Side-chain substitutions in an antibody Fv against a Sphingomonadales DUF3617 family protein

Target sequence: MTSKLPFAVTAFAAALSAATPAAAAPLSTWYGRYAYSESLGRIGGAPGEGPAAFVDHVLTIGRNGCTLTRQGFQTNQRIRCTVTPQGQSAIVKFYAFDSGAARGPRFSRGQPLLTLTRSGPRLLTRWQGVTRMDGTRPTQVAFRRQ

Starting Fv: VH: QVQLQESGPGLVKPSETLSLTCTVSGGSISSGLYFWGWIRQPPGKGLEWIGSIFYDGATNYNPSLKSRVTISVDTSKNQFSLKMNSMTAADTAVYYCARHELKRVDKKKKIHINFLDYWGQGTLVTVSS VL: QSALTQPPSVSGAPGQRVAISCTGSSAKVFGGMDVHWYQQLPRTAPKLLIYGNNKRPSGVPDRFSGSQSGTSASLVITGLQPEDEADYFCQSLDFSANAYVFGTGTKVTVL

Computed backbone of the complex, before any changes:
Amino acid sequence: MTSKLPFAVTAFAAALSAATPAAAAPLSTWYGRYAYSESLGRIGGAPGEGPAAFVDHVLTIGRNGCTLTRQGFQTNQRIRCTVTPQGQSAIVKFYAFDSGAARGPRFSRGQPLLTLTRSGPRLLTRWQGVTRMDGTRPTQVAFRRQ
Amino acid sequence: QVQLQESGPGLVKPSETLSLTCTVSGGSISSGLYFWGWIRQPPGKGLEWIGSIFYDGATNYNPSLKSRVTISVDTSKNQFSLKMNSMTAADTAVYYCARHELKRVDKKKKIHINFLDYWGQGTLVTVSS
Amino acid sequence: QSALTQPPSVSGAPGQRVAISCTGSSAKVFGGMDVHWYQQLPRTAPKLLIYGNNKRPSGVPDRFSGSQSGTSASLVITGLQPEDEADYFCQSLDFSANAYVFGTGTKVTVL
């Protein structure tokens, strides 16, 4: 029967069967306008008396570049950024402020600001070089596509 | 003990740009939930808020001044700065830097109050031809 | 621009009580917004005196007290001392304009 035949020894070249890292998705797959409204709670007064305050975070990625804007309670900022696709994620990196620039080690060109992961029409964000206005760096905040 | 100190020229010619710097000592400009502000006081008159900046560069300006004001921050030097274009005699004032605290007073209900807790000593800026 | 109105001056003898009013121009300036008070001694920078309507920071004597109701706030000094002779400014937030606003200032004279 066929199984009784000795097979010739096959020399194995050490083929790397380790998975090739998945190629990063093209930058164009990240294009879009994404928004997240940060609630700061109420400003002033006894509970329930002061107005609700927000800061709106808007990330725009397109052919003309990347911007992160933050606008709301005591806050107006426009950051120019770059985006580096990396596997199934992308890294939003600091490039420059448009005006009123902040400087220092935390605002160096190329500094990671956010790591993005897709979740349907949403971007899940891990905060690195920027904080929310409440001083936190959350590990997962959803920006919604506009 | 946080301390703030203004520095810059005391005399500015009309139409020129004012440039002031505030140096923060006794604490880090990038720690806590603070906004770093500029306020001015014309001689014999009241206080006018000019604008403020968060350590990451987010700004807020007095709407009446914002067309000619730029505030910036340098966390490596623990400093923030004011530029004000197109100075006139009406801009003669003592200029103060100050810290705005956004203080949480109820964590569960997420209630905050904000006020100016530390002020610099002030620097007189005269606009004269 | 929004303004908080204060009387230009008040006076009292040592040991007396004086009150300084601070009146907002609309409910949005005062309605639910806290009022803060600053003391400015002659030729010095303002110093925080009262925050959150009625809270004293450490080191402020309990003869200083504040209150707020509707579009009006009040700073009261009891047991007036000569060192209380200063300018006093209220401050609040115009929330809709996202702007800090100061009162017109009140000079306290100790007789």

Antibody residues are marked HC (heavy chain) or LC (light chain), unmarked residues belong to the target, and numbering is sequential along each chain. All structures and binding effects described here were computed rather than measured.

The site on the DUF3617 protein centred on F73 and Q74, which met both antibody chains. CDR-H3 and CDR-L1 followed the glycine-rich stretch from S39 to P51, CDR-H2 lay against N76 and Q77, and the HC framework paired with the backbone of A101 and R103. Each variant was made from the template, the best design up to that point.

1. The predicted effect of HC T59→S with HC I113→E on affinity was beneficial, and this variant became the template. In CDR-H2, serine kept threonine's backbone pairing with N76 but lost its side-chain hydrogen bond. The glutamate gave up a marginal contact with G44. LC G32 gained a backbone bond to G45, while CDR-H3 lost bonds to L40 and R42. These contacts did not readily explain the improvement.

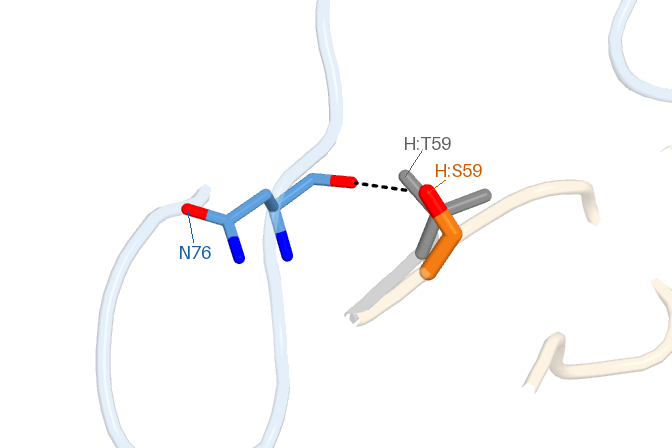
HC T59→S beside N76, with the old side chain gray, the new one orange and the target blue. Dashes in these pictures mark polar contacts in a single prediction; the discussion ignores those that don't recur across predictions.

2. With HC Y55→F, HC H112→Y and LC A97→L, the Fv was predicted to grip the target better, and all three were carried forward. Without its hydroxyl, the HC 55 ring moved from F107 to R106 and T131. Where histidine had made no lasting contact, HC Y112 rested on L40 and paired with the backbone of R42 and G44, possibly steadying CDR-H3. LC 97 remained uninvolved.

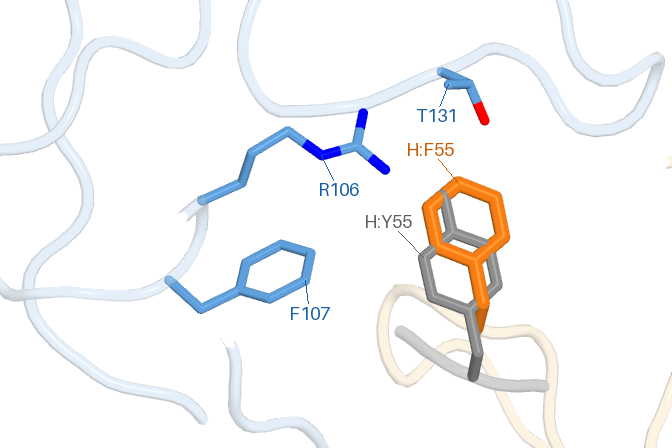
HC Y55→F with R106, F107 and T131.

3. Modelled binding after HC F54→T, HC I111→T and LC Y100→W was about the same, so the template stood. The smaller HC T54 no longer reached M133, but HC T111 still lay against P47, and tryptophan reproduced tyrosine's packing and hydrogen bond with Q74. New CDR-H3 contacts with I43 and P47 may have offset the loss.

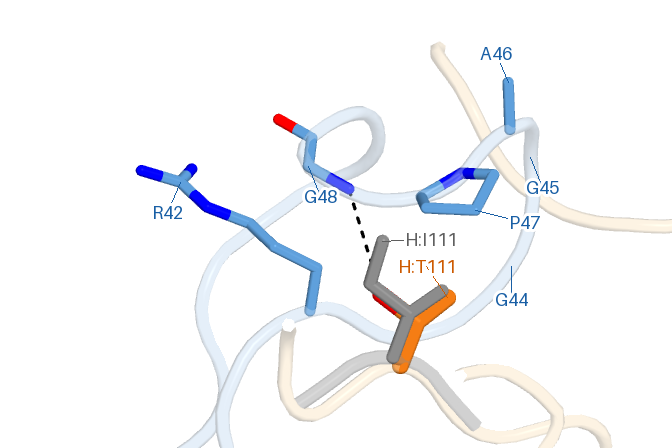
HC I111→T beside R42 and the G44 to G48 loop.

4. The HC L33→A, HC A58→F and LC L93→I variant was expected to bind far less strongly and was dropped. In the template, the two leucines touched D134 and F73 respectively, and HC A58 sat against Q77 and M133. A phenyl ring may have overfilled alanine's space, but no reliable complex emerged to show this.

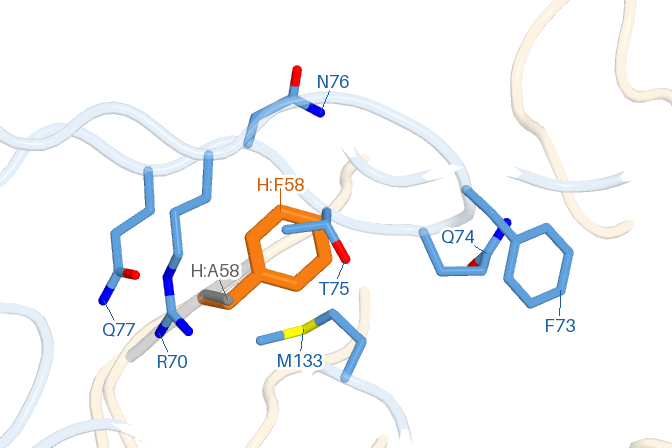
HC A58→F laid onto the template's pose, near R70, Q77 and M133.

5. For HC S59→L with HC V105→W, computed affinity went sharply down, and neither was kept. Leucine retained the N76 backbone bond and reached A101 and A102, while tryptophan found L40 and D134 where valine had been idle. However, the Fv shifted, and framework residue HC V73 lost its pairing with A101 and R103. Added bulk apparently came at the expense of backbone alignment.

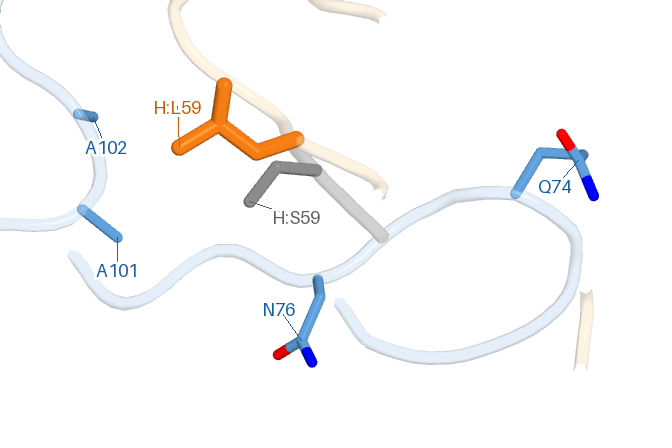
HC S59→L with Q74, N76, A101 and A102.

6. The predicted effect of HC A58→E, HC N60→L and LC F95→R was severely detrimental, leaving the template unchanged. The variant could not be placed with confidence. Leucine could not supply the hydrogen bonds from HC N60 to Q74 and N76, and charges probably suited neither the HC 58 niche by M133 nor the nonpolar P51 and A53 patch under LC F95.

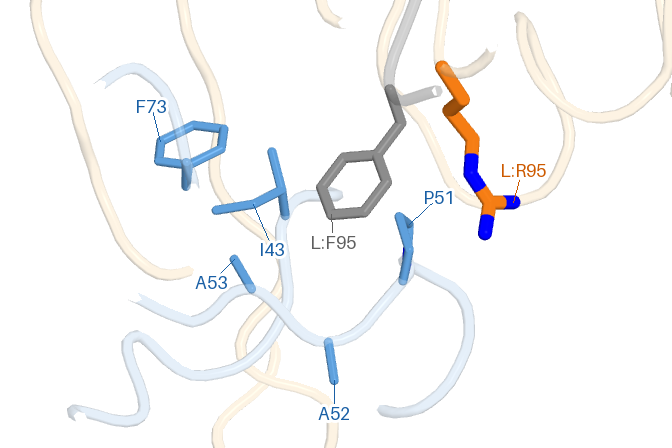
LC F95→R laid onto the template's pose, near I43, P51, A53 and F73.

7. With HC K110→E, HC N114→P and LC N98→V, the modelled grip was far worse, and the variant was discarded. No dependable binding geometry was found. In CDR-L3, LC N98 had hydrogen-bonded to G72 and Q74 through an amide that valine lacks. Reversing the charge of HC K110, formerly bonded to S39 and R42, or stiffening CDR-H3 with proline may also have contributed.

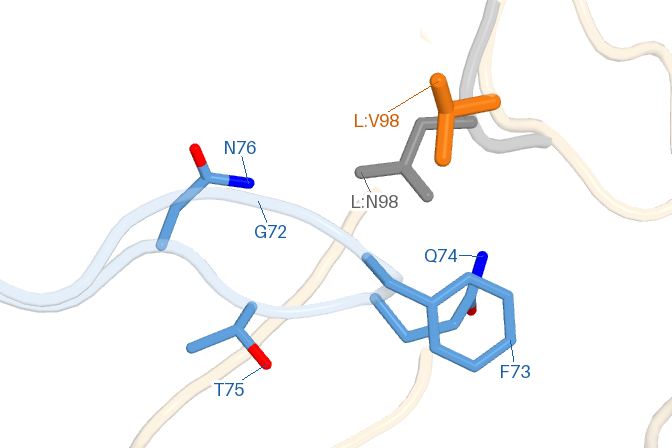
LC N98→V laid onto the template's pose, beside G72 to N76.

8. Predicted binding after HC F55→Y and LC G32→H was weaker, so the template remained. The restored tyrosine lost phenylalanine's packing on R106 and only grazed T131, perhaps because its hydroxyl was poorly accommodated. Histidine added contact with E49, while HC V73 let go of A101 and A102. Either substitution could have been responsible.

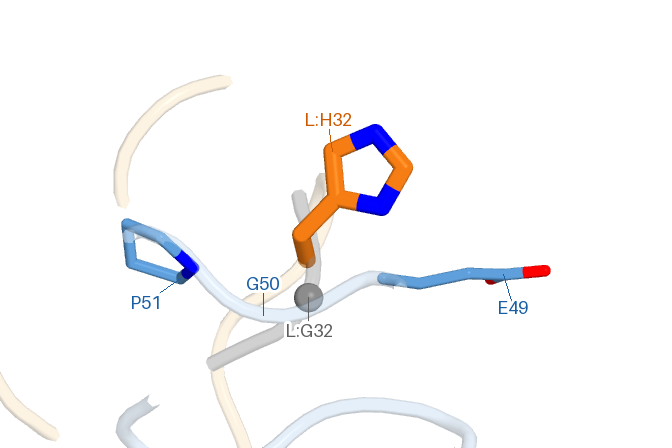
LC G32→H with E49, G50 and P51.

9. The HC Y112→Q and HC E113→L variant was predicted to bind less strongly and was set aside. Glutamine touched and hydrogen-bonded to L40 but lost the backbone pairing with R42 and G44, and leucine found no stable partner. The aromatic ring may have helped hold CDR-H3 in register.

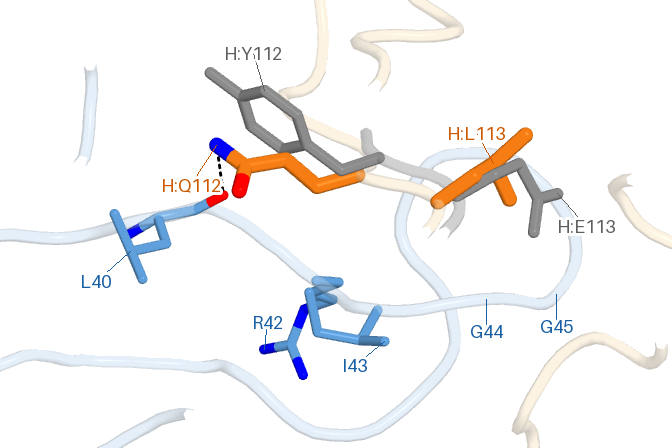
HC Y112→Q and HC E113→L with L40 and R42 to G45.

10. For HC N60→R with HC L102→F, computed affinity fell steeply, and the template was retained. The asparagine had bonded to Q74 and N76, and the leucine had leaned on F73. Both replacements were larger and may have crowded the centre of the site, although the bound arrangement was too uncertain to tell.

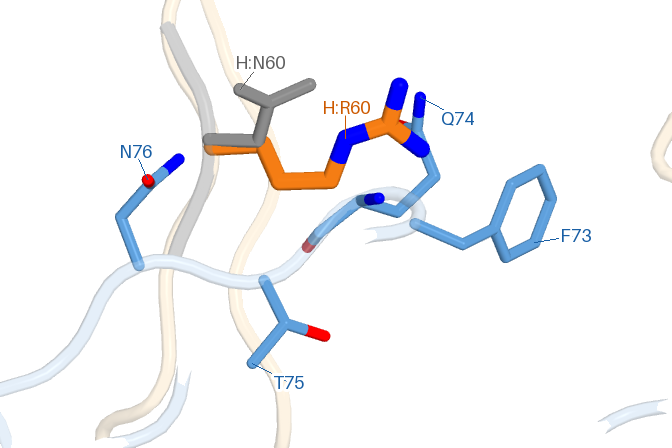
HC N60→R laid onto the template's pose, beside F73 to N76.

11. The expected effect of HC I111→T, HC E113→D and HC N114→L was beneficial, making this the template. HC L114 settled against F73 and Q74, which asparagine had only brushed. HC T111 eased away from P47, and HC D113 stayed peripheral. Nonpolar cover for the F73 ring was a plausible source of the gain, though no variant isolated it.

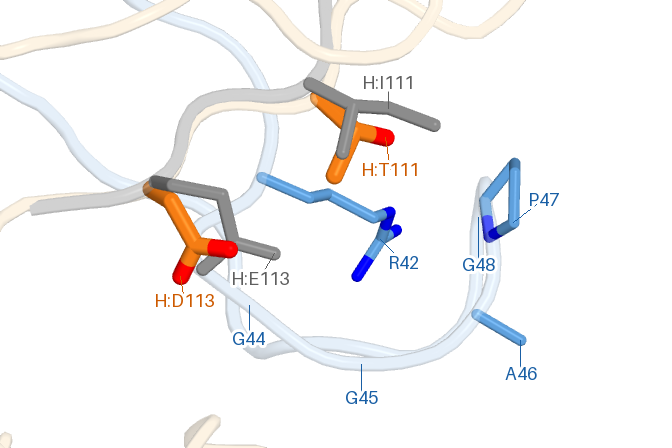
HC I111→T and HC E113→D beside R42 and the G44 to G48 loop.

12. With HC F35→H, HC G57→Y and HC D113→A, the Fv was predicted to hold the target far less well, and none was adopted. Histidine lost phenylalanine's packing on Q74 and M133, and alanine lost a faint G44 contact. Tyrosine reached F97, A102 and R106, but the backbone bonds from HC G57 and HC V73 to A101 disappeared, suggesting that close approach depended on glycine.

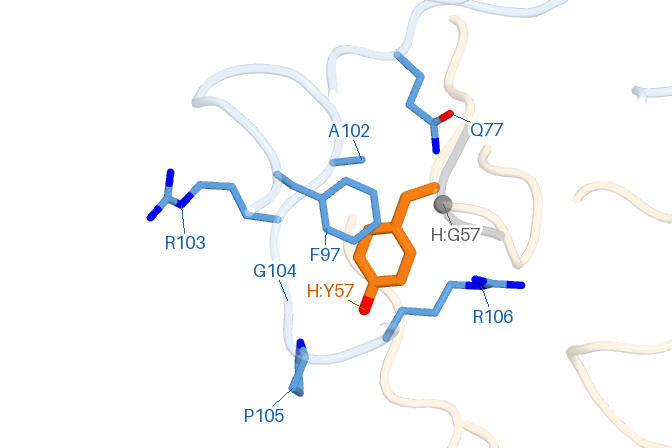
HC G57→Y with F97, A102 and R106.

13. Computed binding after HC F54→L, LC D34→E and LC N98→T was much weaker, so the template stayed. No trustworthy complex was obtained. HC F54 had been only lightly engaged, whereas LC D34 had bonded to the G45 backbone and LC N98 to G72 and Q74. Such bonds demand precise reach, which even conservative replacements may have spoiled.

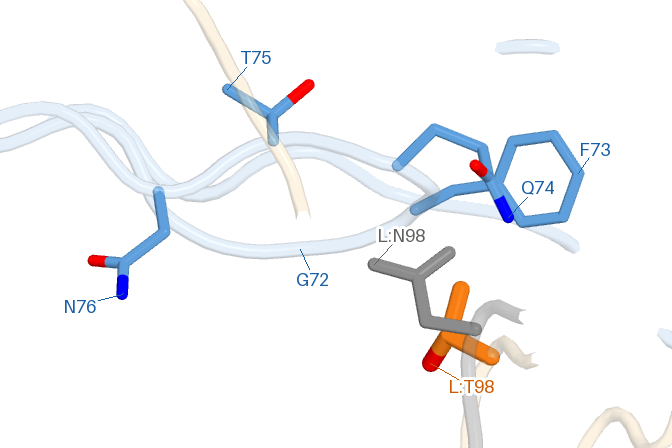
LC N98→T beside G72 to N76.

14. The HC G57→N, LC N98→G and LC Y100→A variant was expected to bind much less strongly and was not kept. HC N57 touched F97, R103 and P105 but, like tyrosine, forfeited the A101 bond. LC G98 offered Q74 only a backbone bond, LC A100 lost a slight contact there, and the bond from HC N60 also vanished, probably leaving Q74 less well held.

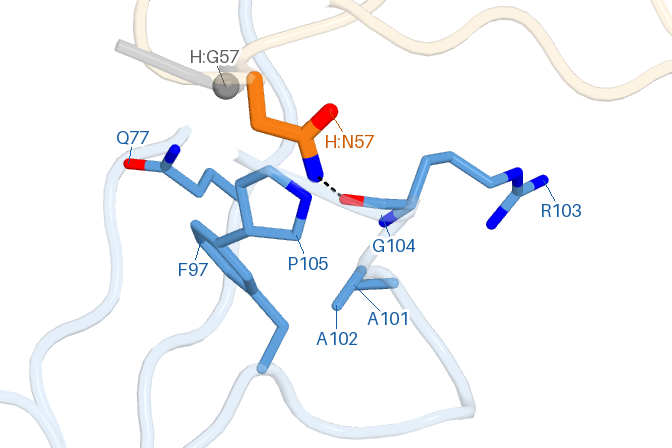
HC G57→N with F97 and A101 to P105.

15. For HC N60→T, HC T111→K and HC L114→P, predicted affinity dropped heavily, and the template stood. Lysine engaged L40, I43 and G44, where threonine had only skimmed the target. However, Q74 lost its hydrogen bond from HC 60 and its packing from HC 114, and HC V73 came unpaired from A101 and R103. These losses apparently outweighed the gains.

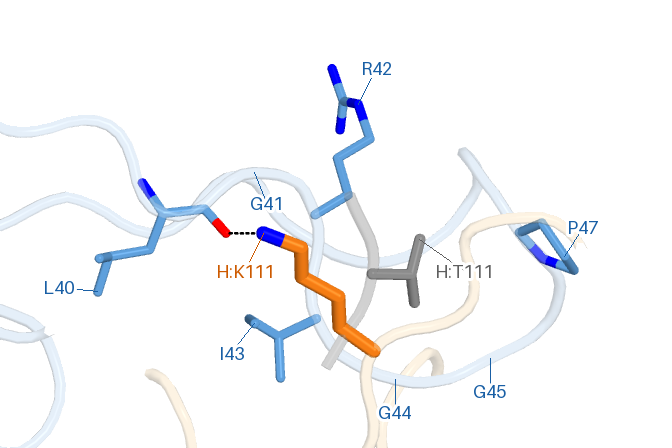
HC T111→K with L40, I43 and G44.

Variant 11 was the best design, predicted to bind far better than the starting Fv. It carried HC Y55→F, HC T59→S, HC I111→T, HC H112→Y, HC I113→D, HC N114→L and LC A97→L.

Final Fv: VH: QVQLQESGPGLVKPSETLSLTCTVSGGSISSGLYFWGWIRQPPGKGLEWIGSIFFDGASNYNPSLKSRVTISVDTSKNQFSLKMNSMTAADTAVYYCARHELKRVDKKKKTYDLFLDYWGQGTLVTVSS VL: QSALTQPPSVSGAPGQRVAISCTGSSAKVFGGMDVHWYQQLPRTAPKLLIYGNNKRPSGVPDRFSGSQSGTSASLVITGLQPEDEADYFCQSLDFSLNAYVFGTGTKVTVL

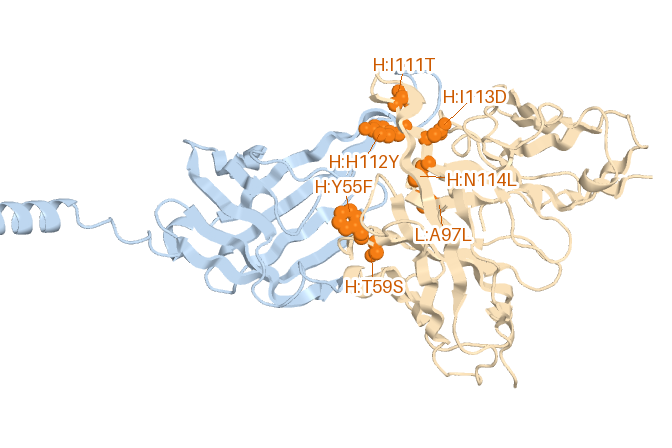
The final complex, with the target pale blue, the binder pale orange and side chains that differ from the start as orange spheres.

Because substitutions came in groups, preferences at single positions remained inferences. The predictions favored nonpolar side chains around F73, supplied by HC L114, LC L93 and LC F95, with asparagines at HC 60 and LC 98 to hydrogen-bond Q74. They also favored phenylalanine at HC 55 and tyrosine at HC 112, where CDR-H3 paired with R42 and G44. Every template retained the salt bridge from HC D56 to R70, along with the short acid LC D34 near G45.

Small residues at HC 57 to 59 appeared to let the framework pair with A101 and R103, and every variant seen to lose the bond from HC V73 to A101 fared worse. The predictions argued against bulk in that part of CDR-H2, proline at HC 114, charge on the P51 and A53 patch, and replacement of either asparagine beside Q74.